Student: The target is a DUF7716 domain-containing protein from Comamonadaceae, possibly just one domain of it. Its sequence is: MKNLIELKHAIKSIEKQNGWLYTKESEKLKENSEVFFYTADLNLAPDEEKTIRKKYAEEGFFPYLTKEDIEDIIENLTEQAENPSINDYIKAIIFFHENDAFIEI

The starting design is a 65-residue minibinder: SPQARALLRRFVREQARAAGVPPEFLHVRRLEDELEAAGRPVDSLTEDEMREVAAEFVRRYLAQQ

The predicted pose of the binder on its target:
Amino acid sequence: MKNLIELKHAIKSIEKQNGWLYTKESEKLKENSEVFFYTADLNLAPDEEKTIRKKYAEEGFFPYLTKEDIEDIIENLTEQAENPSINDYIKAIIFFHENDAFIEI
Amino acid sequence: SPQARALLRRFVREQARAAGVPPEFLHVRRLEDELEAAGRPVDSLTEDEMREVAAEFVRRYLAQQ
Repeated sequence: MKNLIELKHAIKSIEKQNGWLYTKESEKLKENSEVFFYTADLNLAPDEEKTIRKKYAEEGFFPYLTKEDIEDIIENLTEQAENPSINDYIKAIIFFHENDAFIEI
Repeated sequence: SPQARALLRRFVREQARAAGVPPEFLHVRRLEDELEAAGRPVDSLTEDEMREVAAEFVRRYLAQQ
């Protein structure tokens, strides 16, 4: 159920994504970083969800930010700057994750 | 506003961590929709009110387990 995509494509298609963005904890995020979105299935038993999360963790993937966080980050940056680049959005995403705050430019 | 939505999500995550609930099991969009339906959109809430609704949301999740 893991569908890896590049971070730049995840950002460009954020409105079609659901749940949490999963990223590799060991790597600095870049436009070509492989990521995926995952939403916990409420119909699964807690043990089944734990197994799925453990499998992702064993592959080095951890929940980073929600789709909703990323949408709000994009909205916020777009209000601050004319034509932000994909790397500008990535910086804003990293900043938000590290600081629990929107980047200021 | 993105700021109000982000702050509510932050409070829910804080409550979840304190309760030992992985935040990925909490669908905060449902809380946002409930607040809107109740005439209390996120932008209308004070910080204290946000903390209150976040705590209630996590407690409700735990009661359903």

What is the site like?

Tutor: The target offers an acidic stretch, Glu68, Asp69, Asp72 and Glu75, beside Phe96, Asp100 and Phe102. The binder's first helix lies there, while the following loop reaches target Trp20, Leu42, Glu49 and Arg53. All structures and binding effects we discuss are computed, not measured.

Student: What does Gln3→Glu do to the binder's affinity?

Tutor: It raises predicted affinity. This first-helix residue still rests against target Phe102 and now hydrogen-bonds to Asn76. That bond plausibly outweighs the like charge of nearby target Glu79. The candidate becomes the incumbent, the best design so far and the base for further edits.

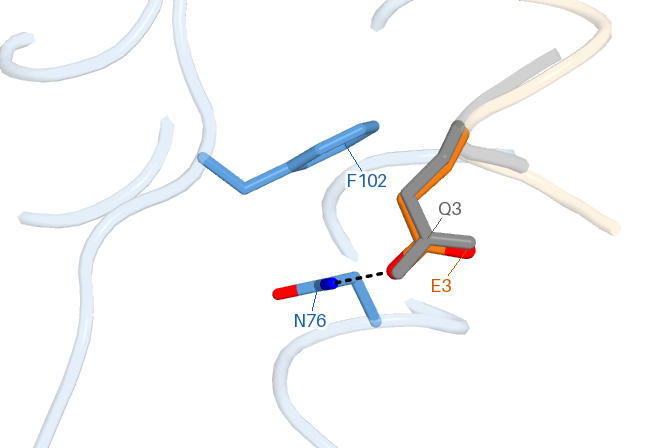
Gln3→Glu beside target Asn76 and Phe102, with the old side chain gray, the new one orange and target residues blue. These views use one predicted model apiece and draw its polar contacts as dashes; the description keeps to bonds found in a majority of the models.

Student: How would Gln64→Arg change the interaction?

Tutor: It would weaken it, according to the prediction. Neither side chain at this third-helix position keeps contact with the target. Binder Glu24 even gains a salt bridge to target Arg53 relative to the incumbent, so the contacts don't explain the loss.

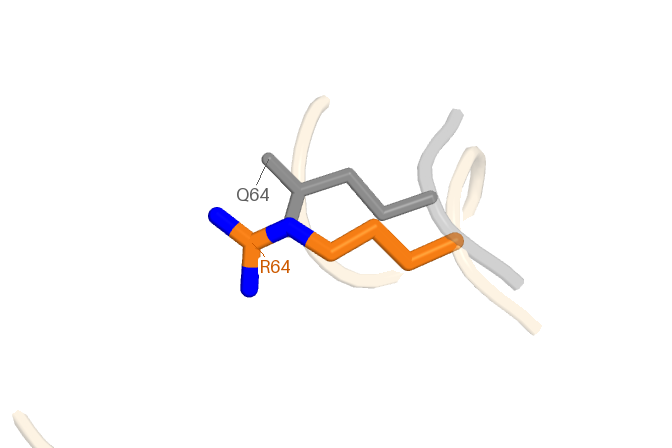
Gln64→Arg, with no target residue near enough to draw.

Student: Is Glu3→Asp with Arg29→Leu a gain-of-affinity pair?

Tutor: No, predicted affinity falls sharply, and the candidate cannot be placed reliably on the target. The shorter aspartate may miss target Asn76, while leucine removes a second-helix positive charge that lay against target Glu68. Either edit could be responsible.

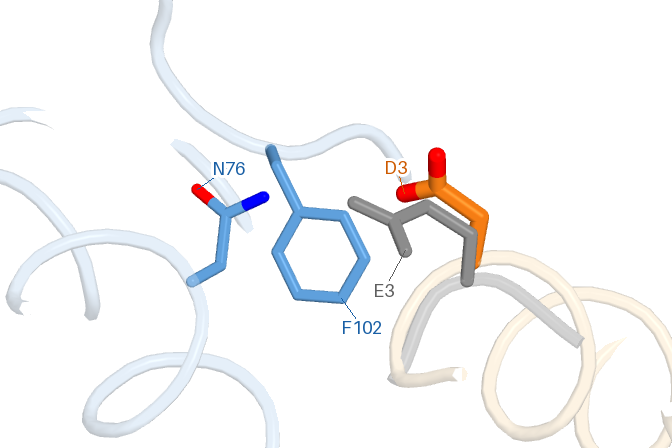
Glu3→Asp near target Asn76 and Phe102.

Student: Should I prioritize Arg5→Lys with Arg9→Glu when choosing binders to make?

Tutor: No, expected binding drops steeply, with no dependable bound arrangement. In the incumbent's first helix, Arg5 forms salt bridges with target Asp72 and Glu75, and Arg9 with target Asp69 and Asp72. Glutamate among those acids is probably repelled, though the lysine may contribute too.

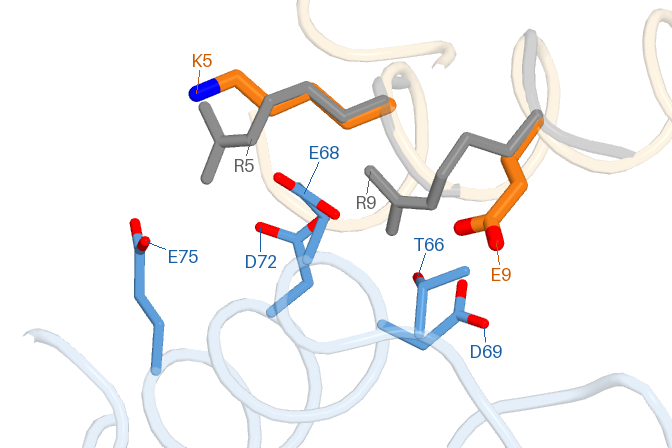
Arg5→Lys and Arg9→Glu laid onto the incumbent's pose, near target Glu68, Asp69, Asp72 and Glu75.

Student: What does Arg9→Gln alone do to affinity?

Tutor: It greatly lowers predicted affinity, leaving the binder's placement uncertain. Glutamine can hydrogen-bond, but has no charge to pair with target Asp69 and Asp72. This single edit suggests that polarity alone is insufficient here.

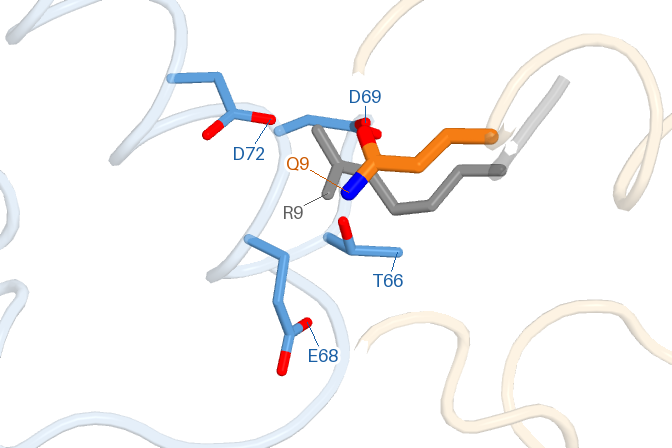
Arg9→Gln among target Thr66, Glu68, Asp69 and Asp72.

Student: How would Glu24→Leu with Arg29→Ser change the interaction?

Tutor: It would be much weaker in the model, and no convincing complex emerges. The incumbent's loop residue Glu24 lies against target Trp20 and Pro63, which might seem to suit leucine. But serine also gives up arginine's reach and charge beside target Glu68, and the effects cannot be separated.

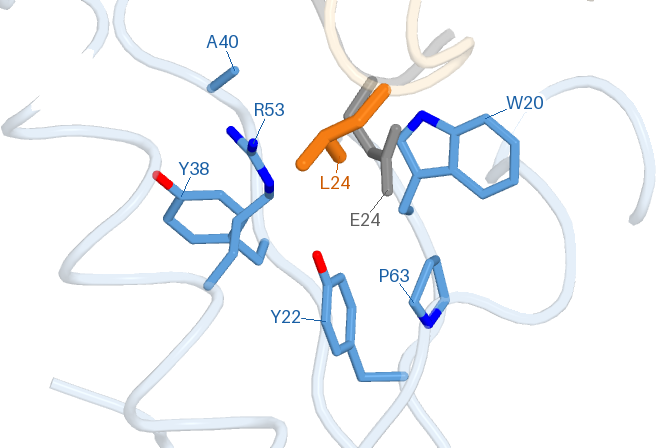
Glu24→Leu near target Trp20, Tyr22, Arg53 and Pro63.

Student: Does Arg9→Asn with Glu24→Trp gain affinity?

Tutor: No, computed affinity is far lower, and the binding geometry is unresolved. Short, neutral asparagine cannot reproduce the salt bridges to target Asp69 and Asp72. That could account for the loss, so we learn little about placing tryptophan beside target Trp20.

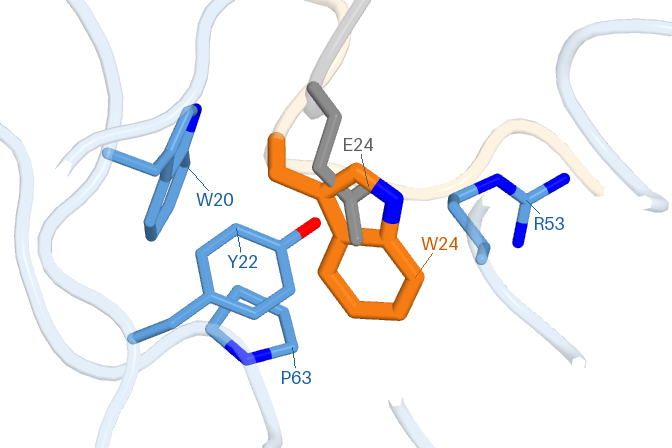
Glu24→Trp with target Trp20, Tyr22, Arg53 and Pro63.

Student: Should I prioritize Glu3→Leu?

Tutor: No, predicted binding falls. Leucine loses the hydrogen bond to target Asn76 and only grazes Phe102, although binder Pro2 gains contact with that ring. A polar group that reaches target Asn76 seems more useful here than added hydrophobicity.

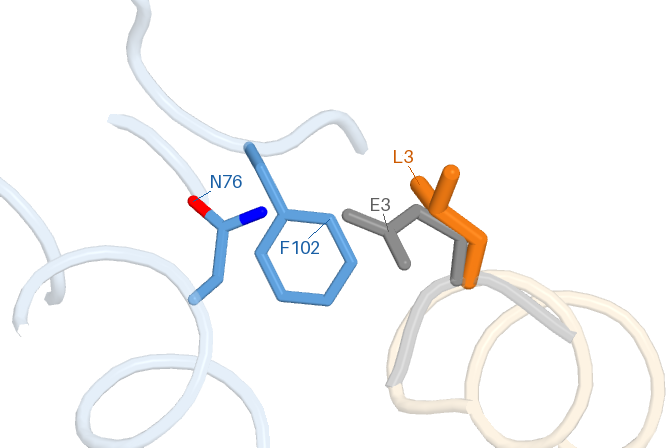
Glu3→Leu beside target Asn76 and Phe102.

Student: What do Phe25→Leu and Arg30→Asp do to affinity?

Tutor: Together they raise predicted affinity, and both enter the incumbent. In the loop, Leu25 keeps contact with target Arg53 but gives up Ala40 and Glu49. In the second helix, Arg30 only brushed target Leu42, and Asp30 makes no lasting contact. Meanwhile, binder Glu24 gains a salt bridge to target Arg53, and binder His27 meets target Thr39. The loop may settle better, but neither edit can take sole credit.

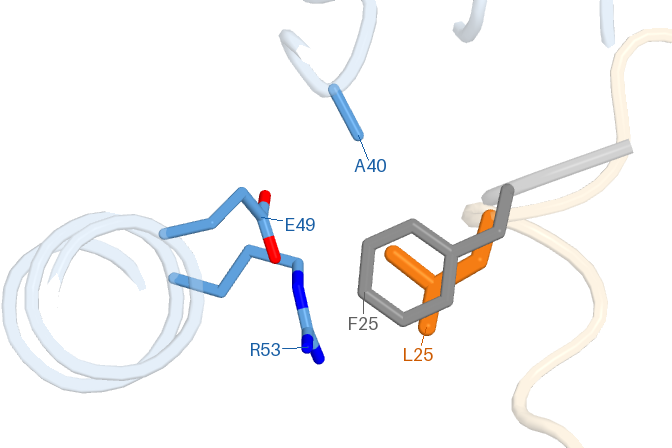
Phe25→Leu near target Ala40, Glu49 and Arg53.

Student: How would Ala6→Val with Arg10→Tyr change the interaction?

Tutor: It would be expected to weaken greatly. Both sit in the first helix. Valine still touches target Phe96 and Phe102, but tyrosine loses the salt bridge to target Asp100 and hardly reaches it. Binder Arg9 also loses its packing against target Asp69. Lost charge pairing, crowding by valine, or both could be the cause.

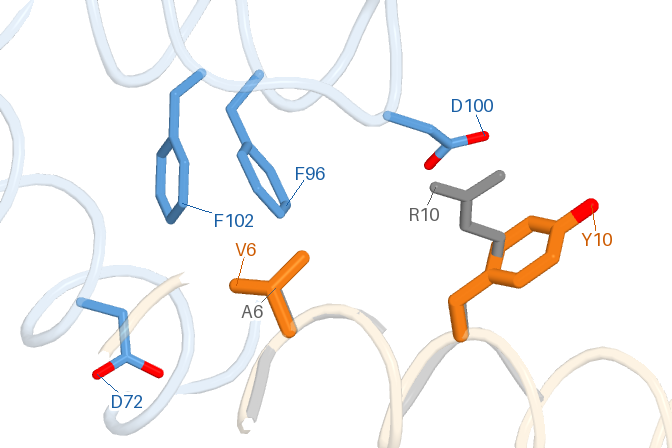
Ala6→Val and Arg10→Tyr with target Asp72, Phe96, Asp100 and Phe102.

Student: Is Arg5→Lys with Arg29→Met a gain in affinity?

Tutor: No, it is a large predicted loss, without a trustworthy placement. Lysine keeps the charge but may not span target Asp72 and Glu75 as arginine's broad tip does. Methionine cannot form the salt bridge that this incumbent's Arg29 makes with target Glu68. Neither effect is isolated.

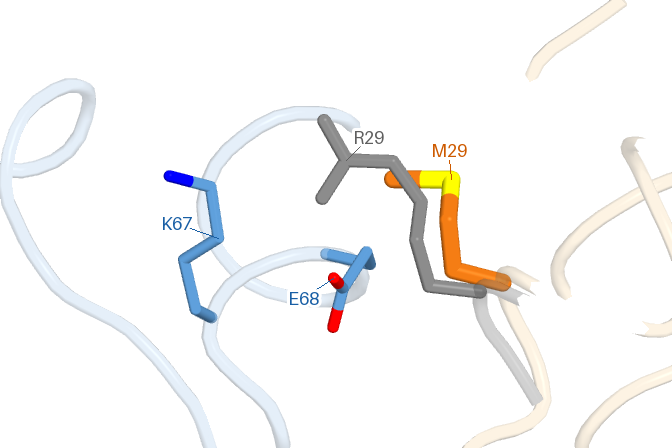
Arg29→Met beside target Lys67 and Glu68.

Student: Should Arg5→Val with Leu25→Phe be a priority?

Tutor: No, modelled binding is far weaker, and where the candidate sits is unclear. Phenylalanine at binder position 25 was compatible with earlier complexes, so suspicion falls mainly on valine, which cannot pair with target Asp72 and Glu75. That remains an inference.

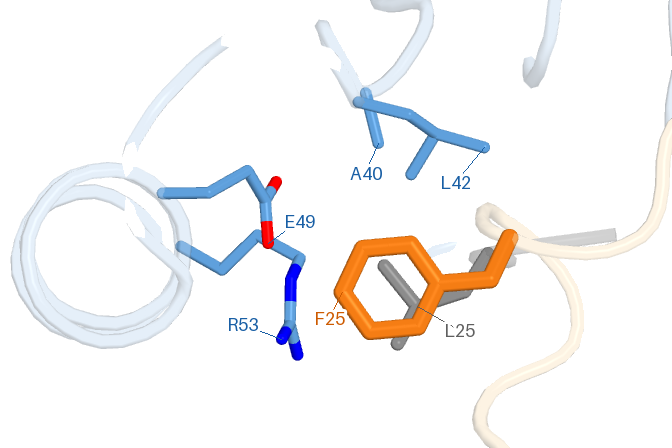
Leu25→Phe laid onto the incumbent's pose, near target Ala40, Leu42, Glu49 and Arg53.

Student: What do Glu3→Asp and Pro23→Asp do to affinity?

Tutor: They lower it in the prediction. Binder Asp3 still touches target Phe102 but loses the hydrogen bond to Asn76, presumably because it is shorter. In the loop, Asp23 stays against target Trp20, and binder Glu24 gains packing with target Arg53. Losing proline's rigid, nonpolar ring beside a tryptophan may add to the cost.

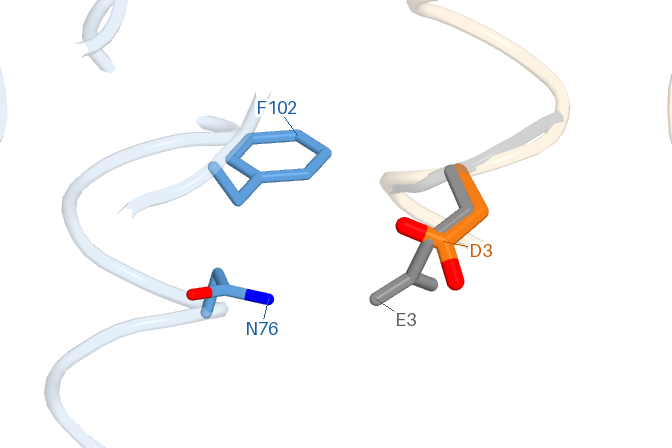
Glu3→Asp with target Asn76 and Phe102.

Student: How would Gln15→His with Leu25→Arg change the interaction?

Tutor: It would strengthen the predicted interaction, and both edits join the incumbent. Binder Arg25 keeps contact with target Arg53 despite their like charges, rests against Leu42 and forms a salt bridge with Glu49. Binder Glu24 trades its salt bridge to target Arg53 for packing. Position 15, in the first helix, has no persistent target contact before or after, so Arg25 is the likelier contributor, though it is not tested alone.

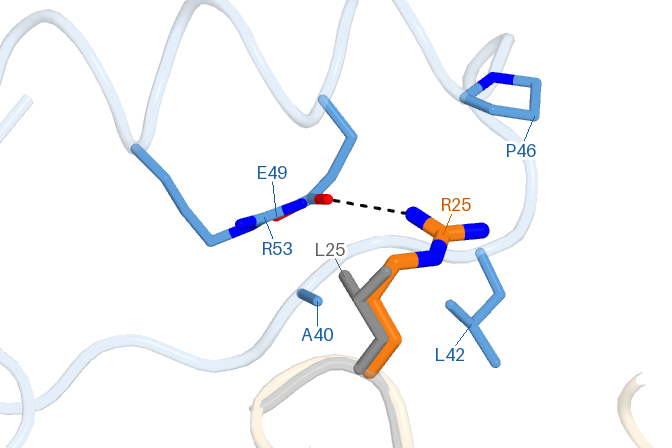
Leu25→Arg among target Leu42, Pro46, Glu49 and Arg53.

Student: Is Ala6→Asp a gain-of-affinity edit?

Tutor: No, predicted affinity drops heavily, and no reliable complex remains. Alanine's methyl group fits against target Phe96 and Phe102. Aspartate would push a charge against those rings, near the target's acidic Asp100, probably shedding water with nothing to compensate.

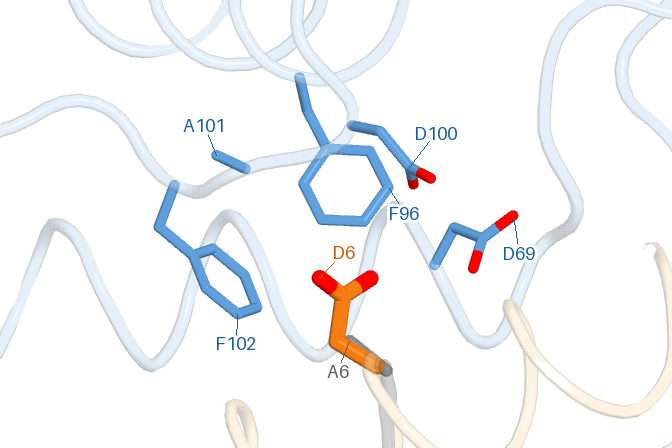
Ala6→Asp laid onto the incumbent's pose, near target Asp69, Phe96, Asp100 and Phe102.

Student: Should I prioritize Arg9→Leu with Arg25→His?

Tutor: No, expected binding falls a long way, and the binder's position is uncertain. Leucine offers no charge to target Asp69 and Asp72, while histidine, shorter and mostly neutral, is unlikely to keep the bridge to target Glu49. Losing binder Arg9 may be enough by itself.

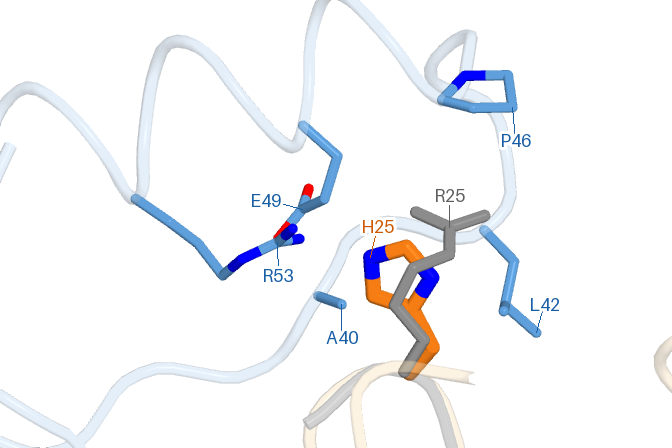
Arg25→His near target Leu42, Pro46, Glu49 and Arg53.

Student: What do Arg9→Lys and His27→Leu do to affinity?

Tutor: They lower computed affinity severely, with no well-defined bound structure. Lysine may lack the geometry to engage target Asp69 and Asp72 together. However, the incumbent's loop residue His27 touches target Thr39 and Leu42 and hydrogen-bonds to the backbone of Ala40, a bond leucine's side chain cannot make. We therefore cannot blame lysine alone.

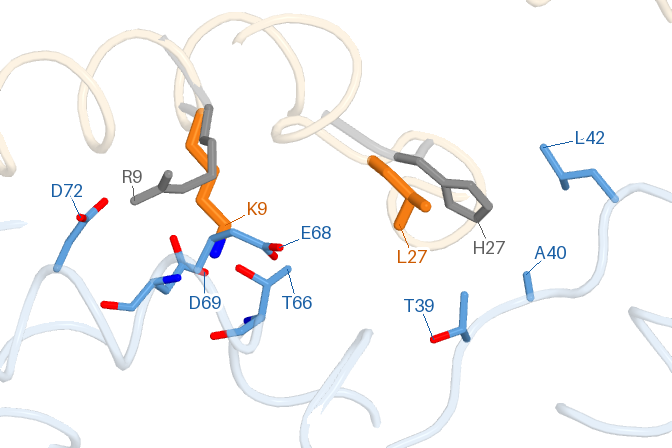
Arg9→Lys and His27→Leu laid onto the incumbent's pose, near target Thr39, Ala40, Leu42, Asp69 and Asp72.

Student: Which design is best overall?

Tutor: The incumbent carrying Gln3→Glu, Gln15→His, Phe25→Arg (by way of leucine) and Arg30→Asp. It is predicted to bind far better than the start, with a confidently modelled interface. Its sequence is: SPEARALLRRFVREHARAAGVPPERLHVRDLEDELEAAGRPVDSLTEDEMREVAAEFVRRYLAQQ

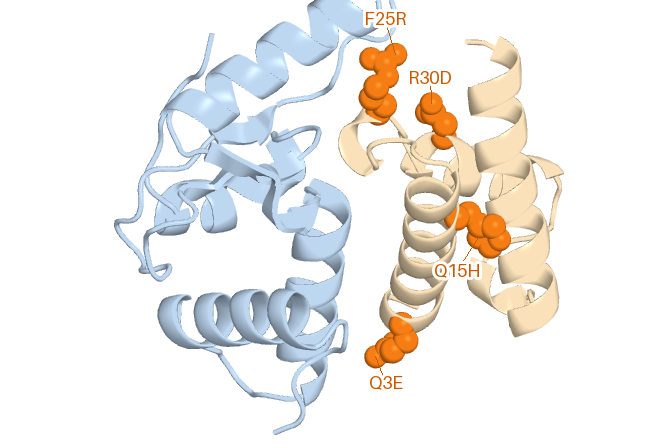
The final complex, with the target pale blue, the binder pale orange and side chains that differ from the start as orange spheres.

Student: So what does this target want from a binder?

Tutor: The predictions favor a first helix that presents arginines to the target's acids: Arg5 to Asp72 and Glu75, Arg9 to Asp69 and Asp72, Arg10 to Asp100, and Arg13 to Asp69. The evidence is clearest for Arg9, since Arg5 and Arg10 change only alongside other edits and Arg13 is never varied. On that helix they also favor small, nonpolar Ala6 against the target's phenylalanines, and Glu3, long and polar enough to reach target Asn76.

In the loop, the favored design has Pro23 against target Trp20, Glu24 against target Arg53 and Pro63, Arg25 paired with target Glu49, and His27 bonded to the target's backbone. Just beyond, binder Arg29 lies beside target Glu68. These preferences come from paired edits, so they are less certain.

The predictions argue against neutralizing or reversing the first helix's interface charges, placing an acid at position 6, or making position 3 shorter or hydrophobic. They also give no support for treating lysine as a safe replacement for arginine.